# Mutating an antibody Fv against a SirA family protein

The target is a SirA family protein from Pasteurellaceae: MPVLDLRRYHCPIPLLMTKDALEKLAKGHYLEIQFGNTSAVKDFEVLCKEMGYRIISCKKLTALNGQIEYEMKISN

The starting Fv, numbered sequentially along each chain: VH: QVKLQQSGAEFVKAGASVKLSCKTSGYSFNLQVIHWVKQSPGQGLEWIGEIIPLVNKVNYNQKFKGKATLTVDKSSSTAYMHLNSLTSEDSAVYYCTSRVTPGYSWGQGTTVTVSS VL: DIELTQSPLSLPVSLGDQASISCTSSQSFLQSDGGTDIHWYLQKPGQSPKLLIYTVSNRASGVPDRFSGSGSGTDFTLKISRVEAADLGIYFCSQESRYSVTFGGGTKLEIK

Predicted complex (target, then binder):
């Protein structure tokens, strides 16, 4: 399953791409997104709550530079 | 799997312009980021730039600013690259690629041959 | 800009040999921005490049386990444990960051 990699982009692009992907997400399917220090977990949490989507998991990952990144799975 | 179909070979004179196309299928166009890459004969790969169709935002390699212009047509899921003021140094194979993690799909390439 | 230097430029082998290709970055990935990543591609004659390894060490779908990637900091390596005819071609490393993509100069894997 593809992961939407948002690590390279600054606000507002990560949220806009996630919103577009969620609007196209069929019921019973998942969207996986990966984001880093240019995005905040809270922003994706607010987006999901406002659109009525559930966050299934949010895993911490360690980038090549040692910084924390996240992989979030979202359900319709 | 994203598929990218590029336009056919171009044989043009120096000083002319060319517009290359890259039609995508198999994944939502707005969720892709389309890159363009130049491969000169006997040389490696050079990144030209990227375009994010959802917001129509372009990031260029500074070396190619003024040479290349990237655009998209969302209704046809097609990306375009316009190259102006062609010289023999622009003779190359040009690839479009689509970034979809963990895969990174490449078009078949378009050969541009610039004659004096 | 980050520069990637590949070594060797040409690597002649016999089938069944182990092969090792080096990619050295002008800047340490330990000090890079978030989202910076390194990948490996194989380009066979007359074909477009195909992804082999993403994010240093992860094999792309359908890539055999005789291919492995490793490295950190400035030094990254692609290894092929047993070269097959299908592995011949030009190998490129690449880096992706928030502001650029660069490629190594390529390593041609060819038969002695």
């Amino acid at each position: 399953m593809p992961v939407l990699d948002l690590r390279r982009y600054h606000c507002p692009i990560p949220l806009l791409m996630t919103k577009d992907a969620l609007e196209k997400l069929a019921k019973g399917h998942y969207l996986e997104i990966q984001f880093g220090n240019t995005s905040a977990v809270k922003d994706f949490e607010v987006l999901c709550k406002e659109m009525g989507y559930r966050i299934i998991s949010c895993k911490k990952l360690t980038a090549l530079n040692g910084q924390i990144e996240y992989e979030m799975k979202i359900s319709n | 799997q994203v598929k990218l179909q590029q336009s056919g070979a171009e044989f043009v004179k120096a000083g002319a312009s060319v517009k290359l196309s890259c039609k995508t299928s198999g994944y939502s166009f707005n969720l892709q980021v389309i890159h363009w890459v130049k491969q000169s004969p006997g040389q490696g790969l050079e990144w030209i730039g990227e375009i994010i169709p959802l917001v129509n935002k372009v990031n260029y390699n500074q070396k190619f600013k003024g040479k290349a212009t990237l655009t998209v047509d969302k209704s046809s899921s097609t990306a375009y690259m316009h190259l102006n003021s062609l010289t023999s140094e622009d003779s190359a194979v040009y690839y479009c690629t689509s970034r979809v993690t963990p895969g990174y799909s490449w078009g078949q390439g378009t050969t541009v041959t610039v004659s004096s | 800009d980050i520069e990637l230097t590949q070594s060797p430029l040409s690597l002649p082998v016999s089938l069944g040999d182990q092969a090792s290709i080096s990619c050295t970055s002008s800047q340490s990935f330990l000090q890079s921005d978030g989202g910076t990543d390194i990948h490996w591609y194989l380009q066979k004659p007359g074909q477009s490049p195909k992804l082999l390894i993403y994010t240093v060490s992860n094999r792309a779908s359908g890539v055999p386990d005789r291919f492995s990637g490793s490295g950190s900091g400035t030094d990254f390596t692609l290894k092929i444990s047993r070269v097959e005819a299908a592995d011949l071609g030009i190998y490129f490393c690449s880096q992706e960051s928030r502001y650029s993509v660069t490629f190594g100069g390529g390593t041609k894997l060819e038969i002695k």

All structures and binding outcomes here are predicted, not measured.

## The light-chain rim

The first mutant carries light Y99L, in CDR-L3, where the tyrosine only grazes target His10. With this mutation, the predicted interaction is about the same as in the starting design, which remains the incumbent. Leucine finds no lasting contact, and there was probably little to lose.

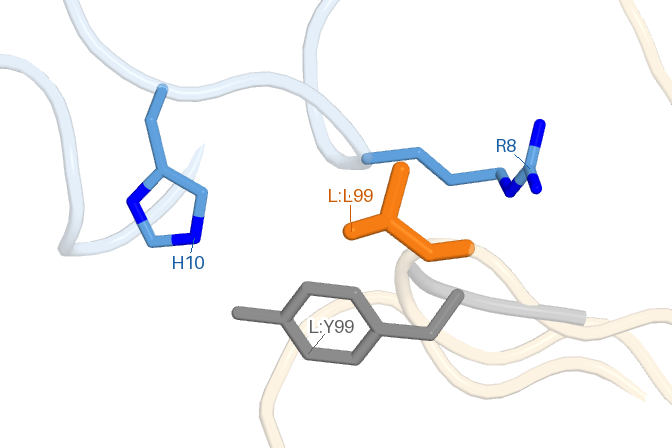
Light Y99L beside target Arg8 and His10, with the old side chain gray, the new one orange and target residues blue. In every panel, a dashed line is a polar contact in that particular model; the text follows the consensus of the predictions, so the two can differ.

Light D33E lengthens a CDR-L1 aspartate that brushes target Asn65. The predicted outcome is essentially no change in affinity. Glutamate skims target Asn65 and Gln67, apparently too lightly to matter, and is not kept.

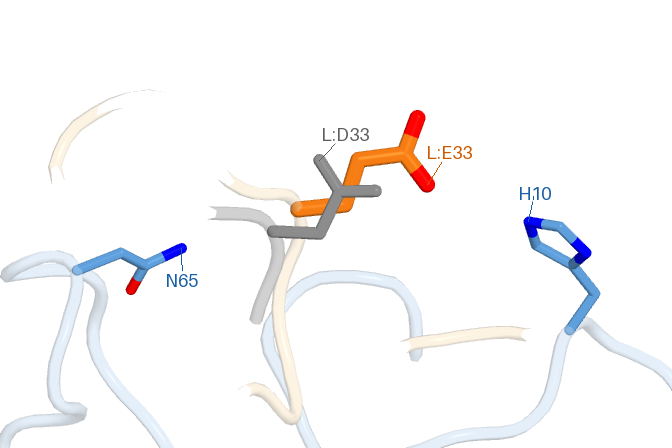
Light D33E with target His10 and Asn65.

## The target helix and flanking contacts

Heavy L31Y puts an aromatic ring in CDR-H1, where leucine rests against target Ala21. Modelled binding drops, so leucine stays. The mutant cannot be placed reliably, but tyrosine may be too bulky to lie against this helix.

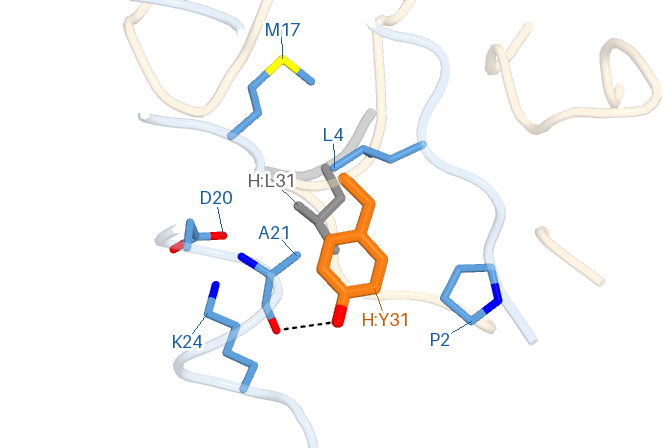
Heavy L31Y among target Leu4, Met17, Asp20 and Ala21.

Heavy V55E and heavy T101S come together. The CDR-H2 valine touches target Ile13, and the CDR-H3 threonine shares a backbone hydrogen bond with target Val3. Against the incumbent, the computed result is a large loss, with no dependable structure. A charge beside isoleucine is a plausible cause, though the serine could also contribute.

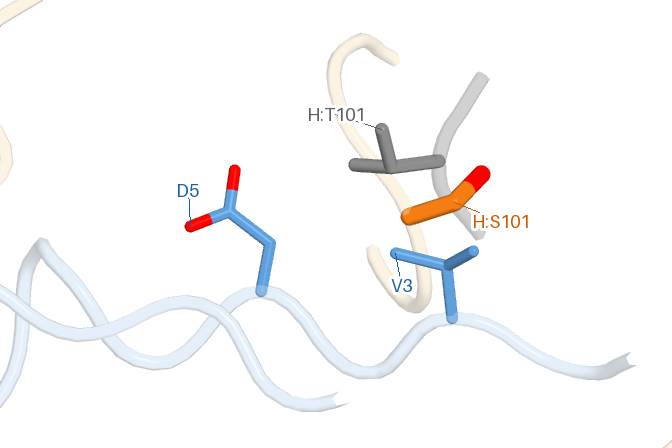
Heavy T101S with target Val3 and Asp5.

Heavy V55M changes the same neighbour of target Ile13, now alongside light S32Y, where serine makes a backbone hydrogen bond to target Asn65. Predicted engagement is far worse. No reliable arrangement emerges, and either larger side chain might crowd the interface. Neither pair involving heavy Val55 is retained.

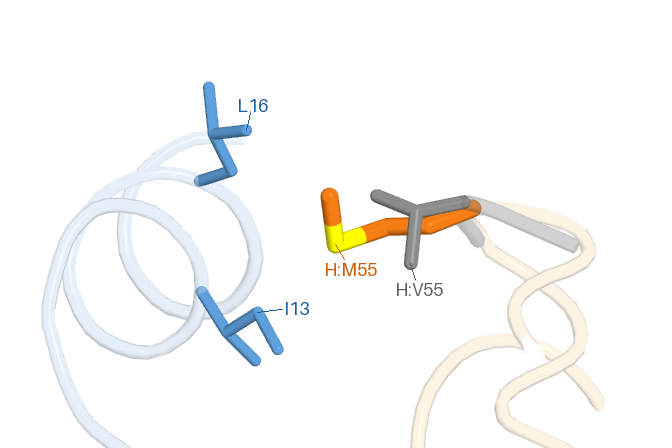
Heavy V55M with target Ile13 and Leu16.

Heavy S28W replaces a serine hydrogen-bonded to target Lys24, while light S100E replaces one just within reach of target Arg8. This mutant shows roughly unchanged predicted binding and is set aside. Tryptophan lies against target Pro2, Ala21 and Lys24, and glutamate has no stable partner. Heavy Leu31 gains target Leu4 and Met17 as heavy Val100 loses target Pro2, so gains and losses may cancel.

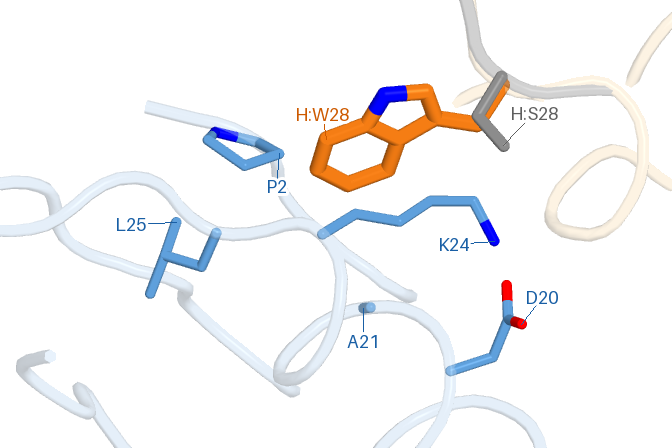
Heavy S28W near target Pro2, Ala21 and Lys24.

## Around the target's arginine loop

Light G35S is paired with light R98D. The glycine's backbone bonds to target Glu69; the arginine hydrogen-bonds to target Asn37 and the Arg7 backbone and lies along Arg8, His10 and Thr38. Once both mutations are made, the modelled interaction is about preserved, and the incumbent stands. Serine meets target Arg7, while aspartate touches target Arg8 and bonds to His10. This looks like an even trade of contacts.

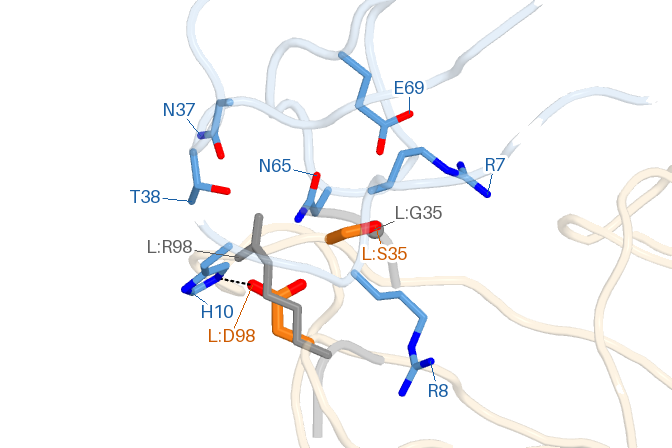
Light R98D and G35S with target Arg7, Arg8, His10, Asn37 and Glu69.

Heavy V33T and heavy P102K alter a valine lying against target Tyr9 and a proline glancing off target Pro2. The prediction is a gain in affinity, making this the incumbent. Threonine hydrogen-bonds to target Tyr9, and lysine runs along target Asp5 and bonds to Gln34. Light Glu96 gains a salt bridge to target Arg8, although some packing against target Pro2 and Leu64 disappears. Better polar pairing may explain the gain, but neither mutation can be credited alone.

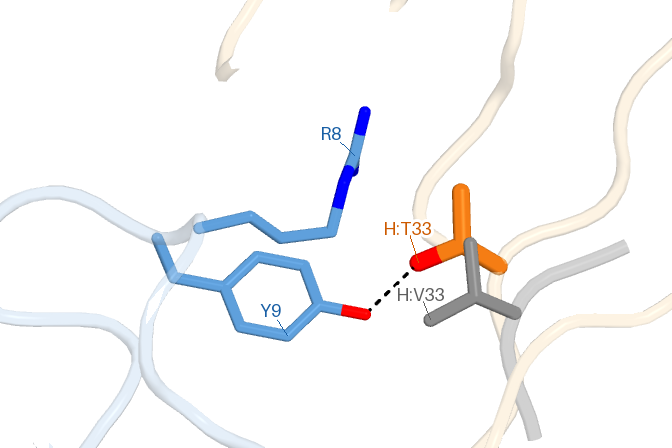
Heavy V33T with target Arg8 and Tyr9.

In CDR-H2, heavy E50W replaces a salt-bridge partner of target Arg8, and heavy L54F a leucine nestled against target Leu16 and Met17. Modelled binding falls sharply, and both are discarded. The geometry is uncertain; losing the charge pair, accommodating two rings, or both could be responsible.

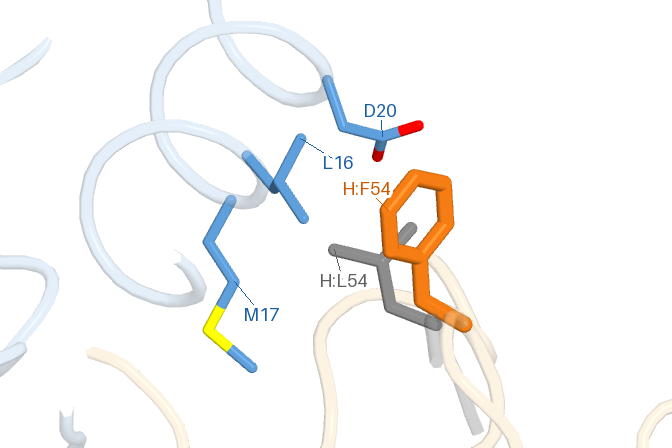
Heavy L54F, laid onto the earlier design's pose, with target Leu16, Met17 and Asp20.

Light Y99G revisits a tyrosine that, in this incumbent, both leans on target His10 and hydrogen-bonds to it. The computed comparison is a loss, so tyrosine stays. Glycine holds no contact, and light-chain backbone bonds to target Asn65 and Arg8 disappear, along with a contact to Leu64. Leucine may have been tolerated earlier because the ring was less engaged then, or because it loosens the loop less than glycine.

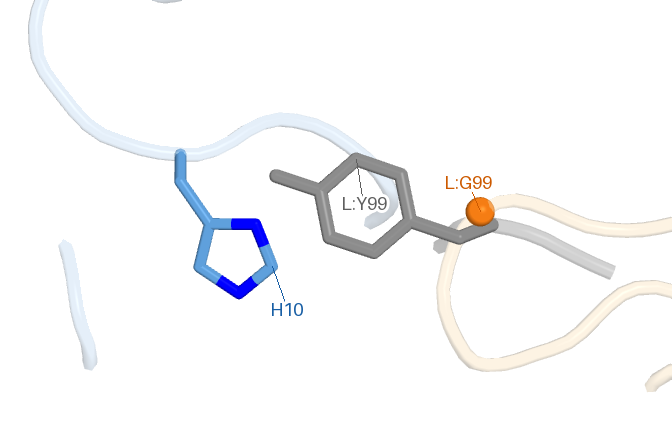
Light Y99G with target His10.

## CDR-H1, CDR-L1 and neighbouring loops

Heavy N30A trims an asparagine in faint contact with target Met17 and Asp20. The effect on predicted engagement is a loss, and it is not kept. Alanine has no steady partner and the binder shifts. Despite new contacts elsewhere, heavy Leu31, Thr33 and Leu54 lose target Met17, Tyr9 and Leu16, respectively. Asparagine may therefore help position the heavy-chain loops.

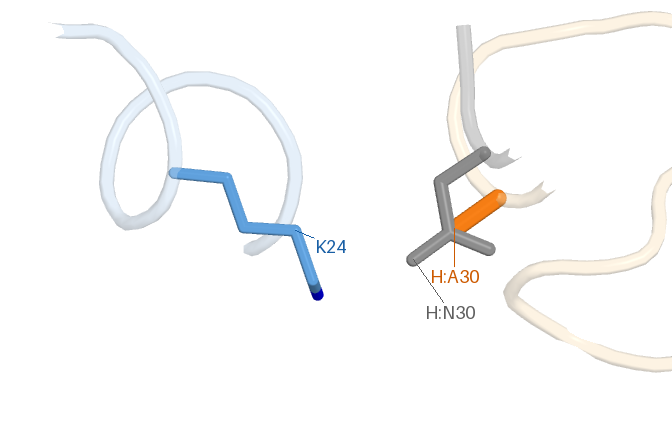
Heavy N30A with target Lys24, the old binder laid onto the new pose.

Light G35Y adds a ring where glycine now only skirts target Arg7 and Arg8. The mutant shows improved predicted binding and becomes the incumbent. Tyrosine lies against both arginines. Heavy Arg99 and light Arg98 gain bonds to the target backbone, and the former no longer sits close to the like charge of target Arg7. A broad ring plausibly suits arginines better than the serine tried earlier, though that mutant also carried light R98D.

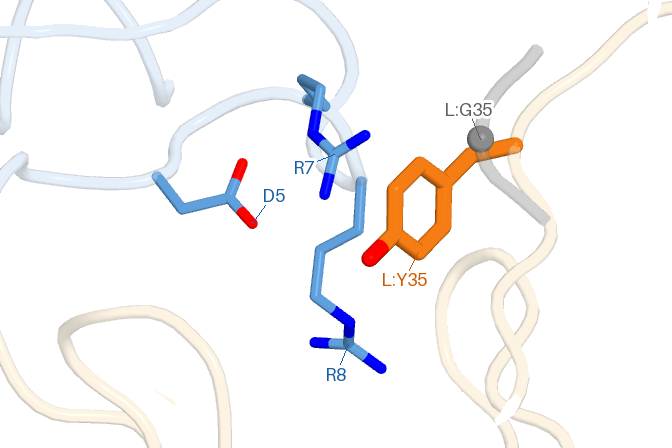
Light G35Y with target Asp5, Arg7 and Arg8.

Heavy T101W enlarges a threonine that now rests on target Pro2. With tryptophan in place, the predicted interaction stays near the incumbent's, and threonine is retained. The ring contacts target Val3 instead, and heavy Leu31 reaches target Leu4, but heavy Arg99 again approaches target Arg7, perhaps offsetting any benefit.

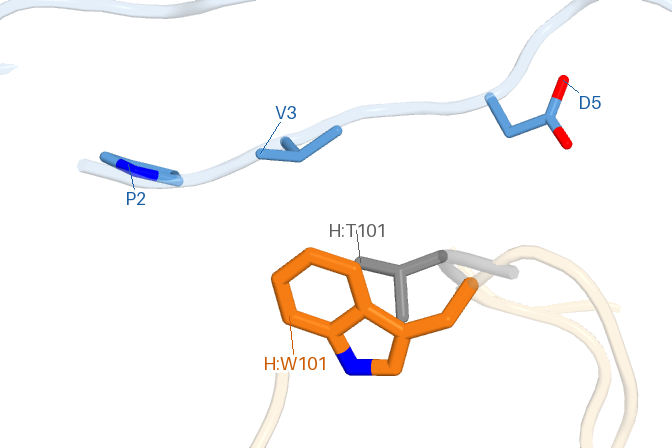
Heavy T101W with target Pro2, Val3 and Asp5.

Heavy S28L replaces the serine that bonds to target Lys24. The predicted outcome is higher affinity, and this mutant takes over as incumbent. Leucine settles against target Pro2, heavy Tyr27 takes up target Lys24 through packing and a backbone hydrogen bond, and heavy Leu31 reaches target Leu4. The binder seems to add hydrophobic contact without giving up the lysine. Tryptophan also reached target Pro2, without benefit, but it is bulkier and came with light S100E in an earlier background.

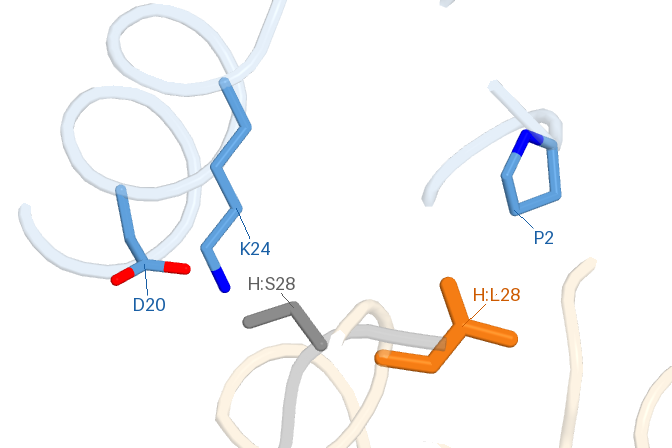
Heavy S28L with target Pro2, Asp20 and Lys24.

Heavy I52M and light T55M replace an isoleucine set against target Tyr9 and a CDR-L2 threonine at the fringe of target Arg7 and Leu64. Relative to the incumbent, computed binding suffers a large loss, and the pair is dropped. There is no trustworthy structure to explain it, though both mutations exchange a β-branched side chain for a longer, more flexible one.

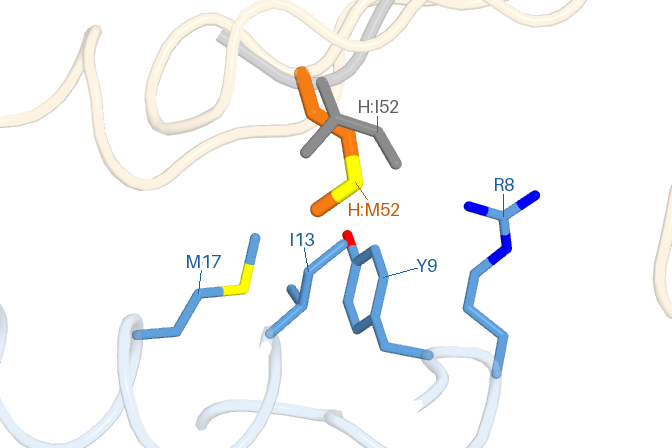
Heavy I52M, laid onto the earlier design's pose, with target Arg8, Tyr9, Ile13 and Met17.

## The whole interface

The best design carries heavy S28L, V33T and P102K with light G35Y. It is predicted to bind far better than the start, with a confidently modelled interface.

Its sequence: VH: QVKLQQSGAEFVKAGASVKLSCKTSGYLFNLQTIHWVKQSPGQGLEWIGEIIPLVNKVNYNQKFKGKATLTVDKSSSTAYMHLNSLTSEDSAVYYCTSRVTKGYSWGQGTTVTVSS VL: DIELTQSPLSLPVSLGDQASISCTSSQSFLQSDGYTDIHWYLQKPGQSPKLLIYTVSNRASGVPDRFSGSGSGTDFTLKISRVEAADLGIYFCSQESRYSVTFGGGTKLEIK

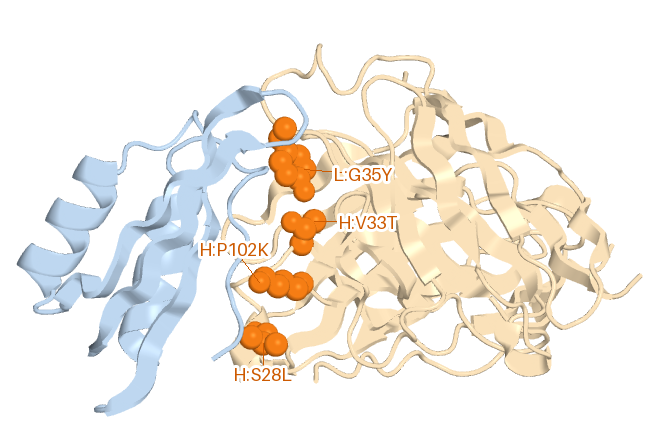
The final complex, with the target pale blue, the binder pale orange and side chains that differ from the start as orange spheres.

The predictions favor acids and aromatic rings around the target's basic loop. Light Asp37 pairs with target Arg7, heavy Glu50 and light Glu96 pair with target Arg8, and light Tyr35 covers both arginines. Light Arg98 holds the loop's backbone, light Tyr99 engages target His10, and heavy Arg99 pairs with target Asp5. Target Tyr9 takes packing from heavy Ile52 and a hydrogen bond from heavy Thr33, which was tested only together with heavy Lys102.

On the target's helix and N-terminus, they favor moderately sized aliphatic side chains: heavy Leu28 at target Pro2, heavy Leu31 at target Leu4, Met17 and Ala21, heavy Leu54 at target Leu16 and Met17, and heavy Val55 at target Ile13.

They disfavor tyrosine at heavy 31, alanine at heavy 30 and glycine at light 99. Heavy Glu50, Ile52, Leu54 and Val55 look best left alone: every mutant altering one is predicted to bind far worse, although each carries a second mutation that may share the blame.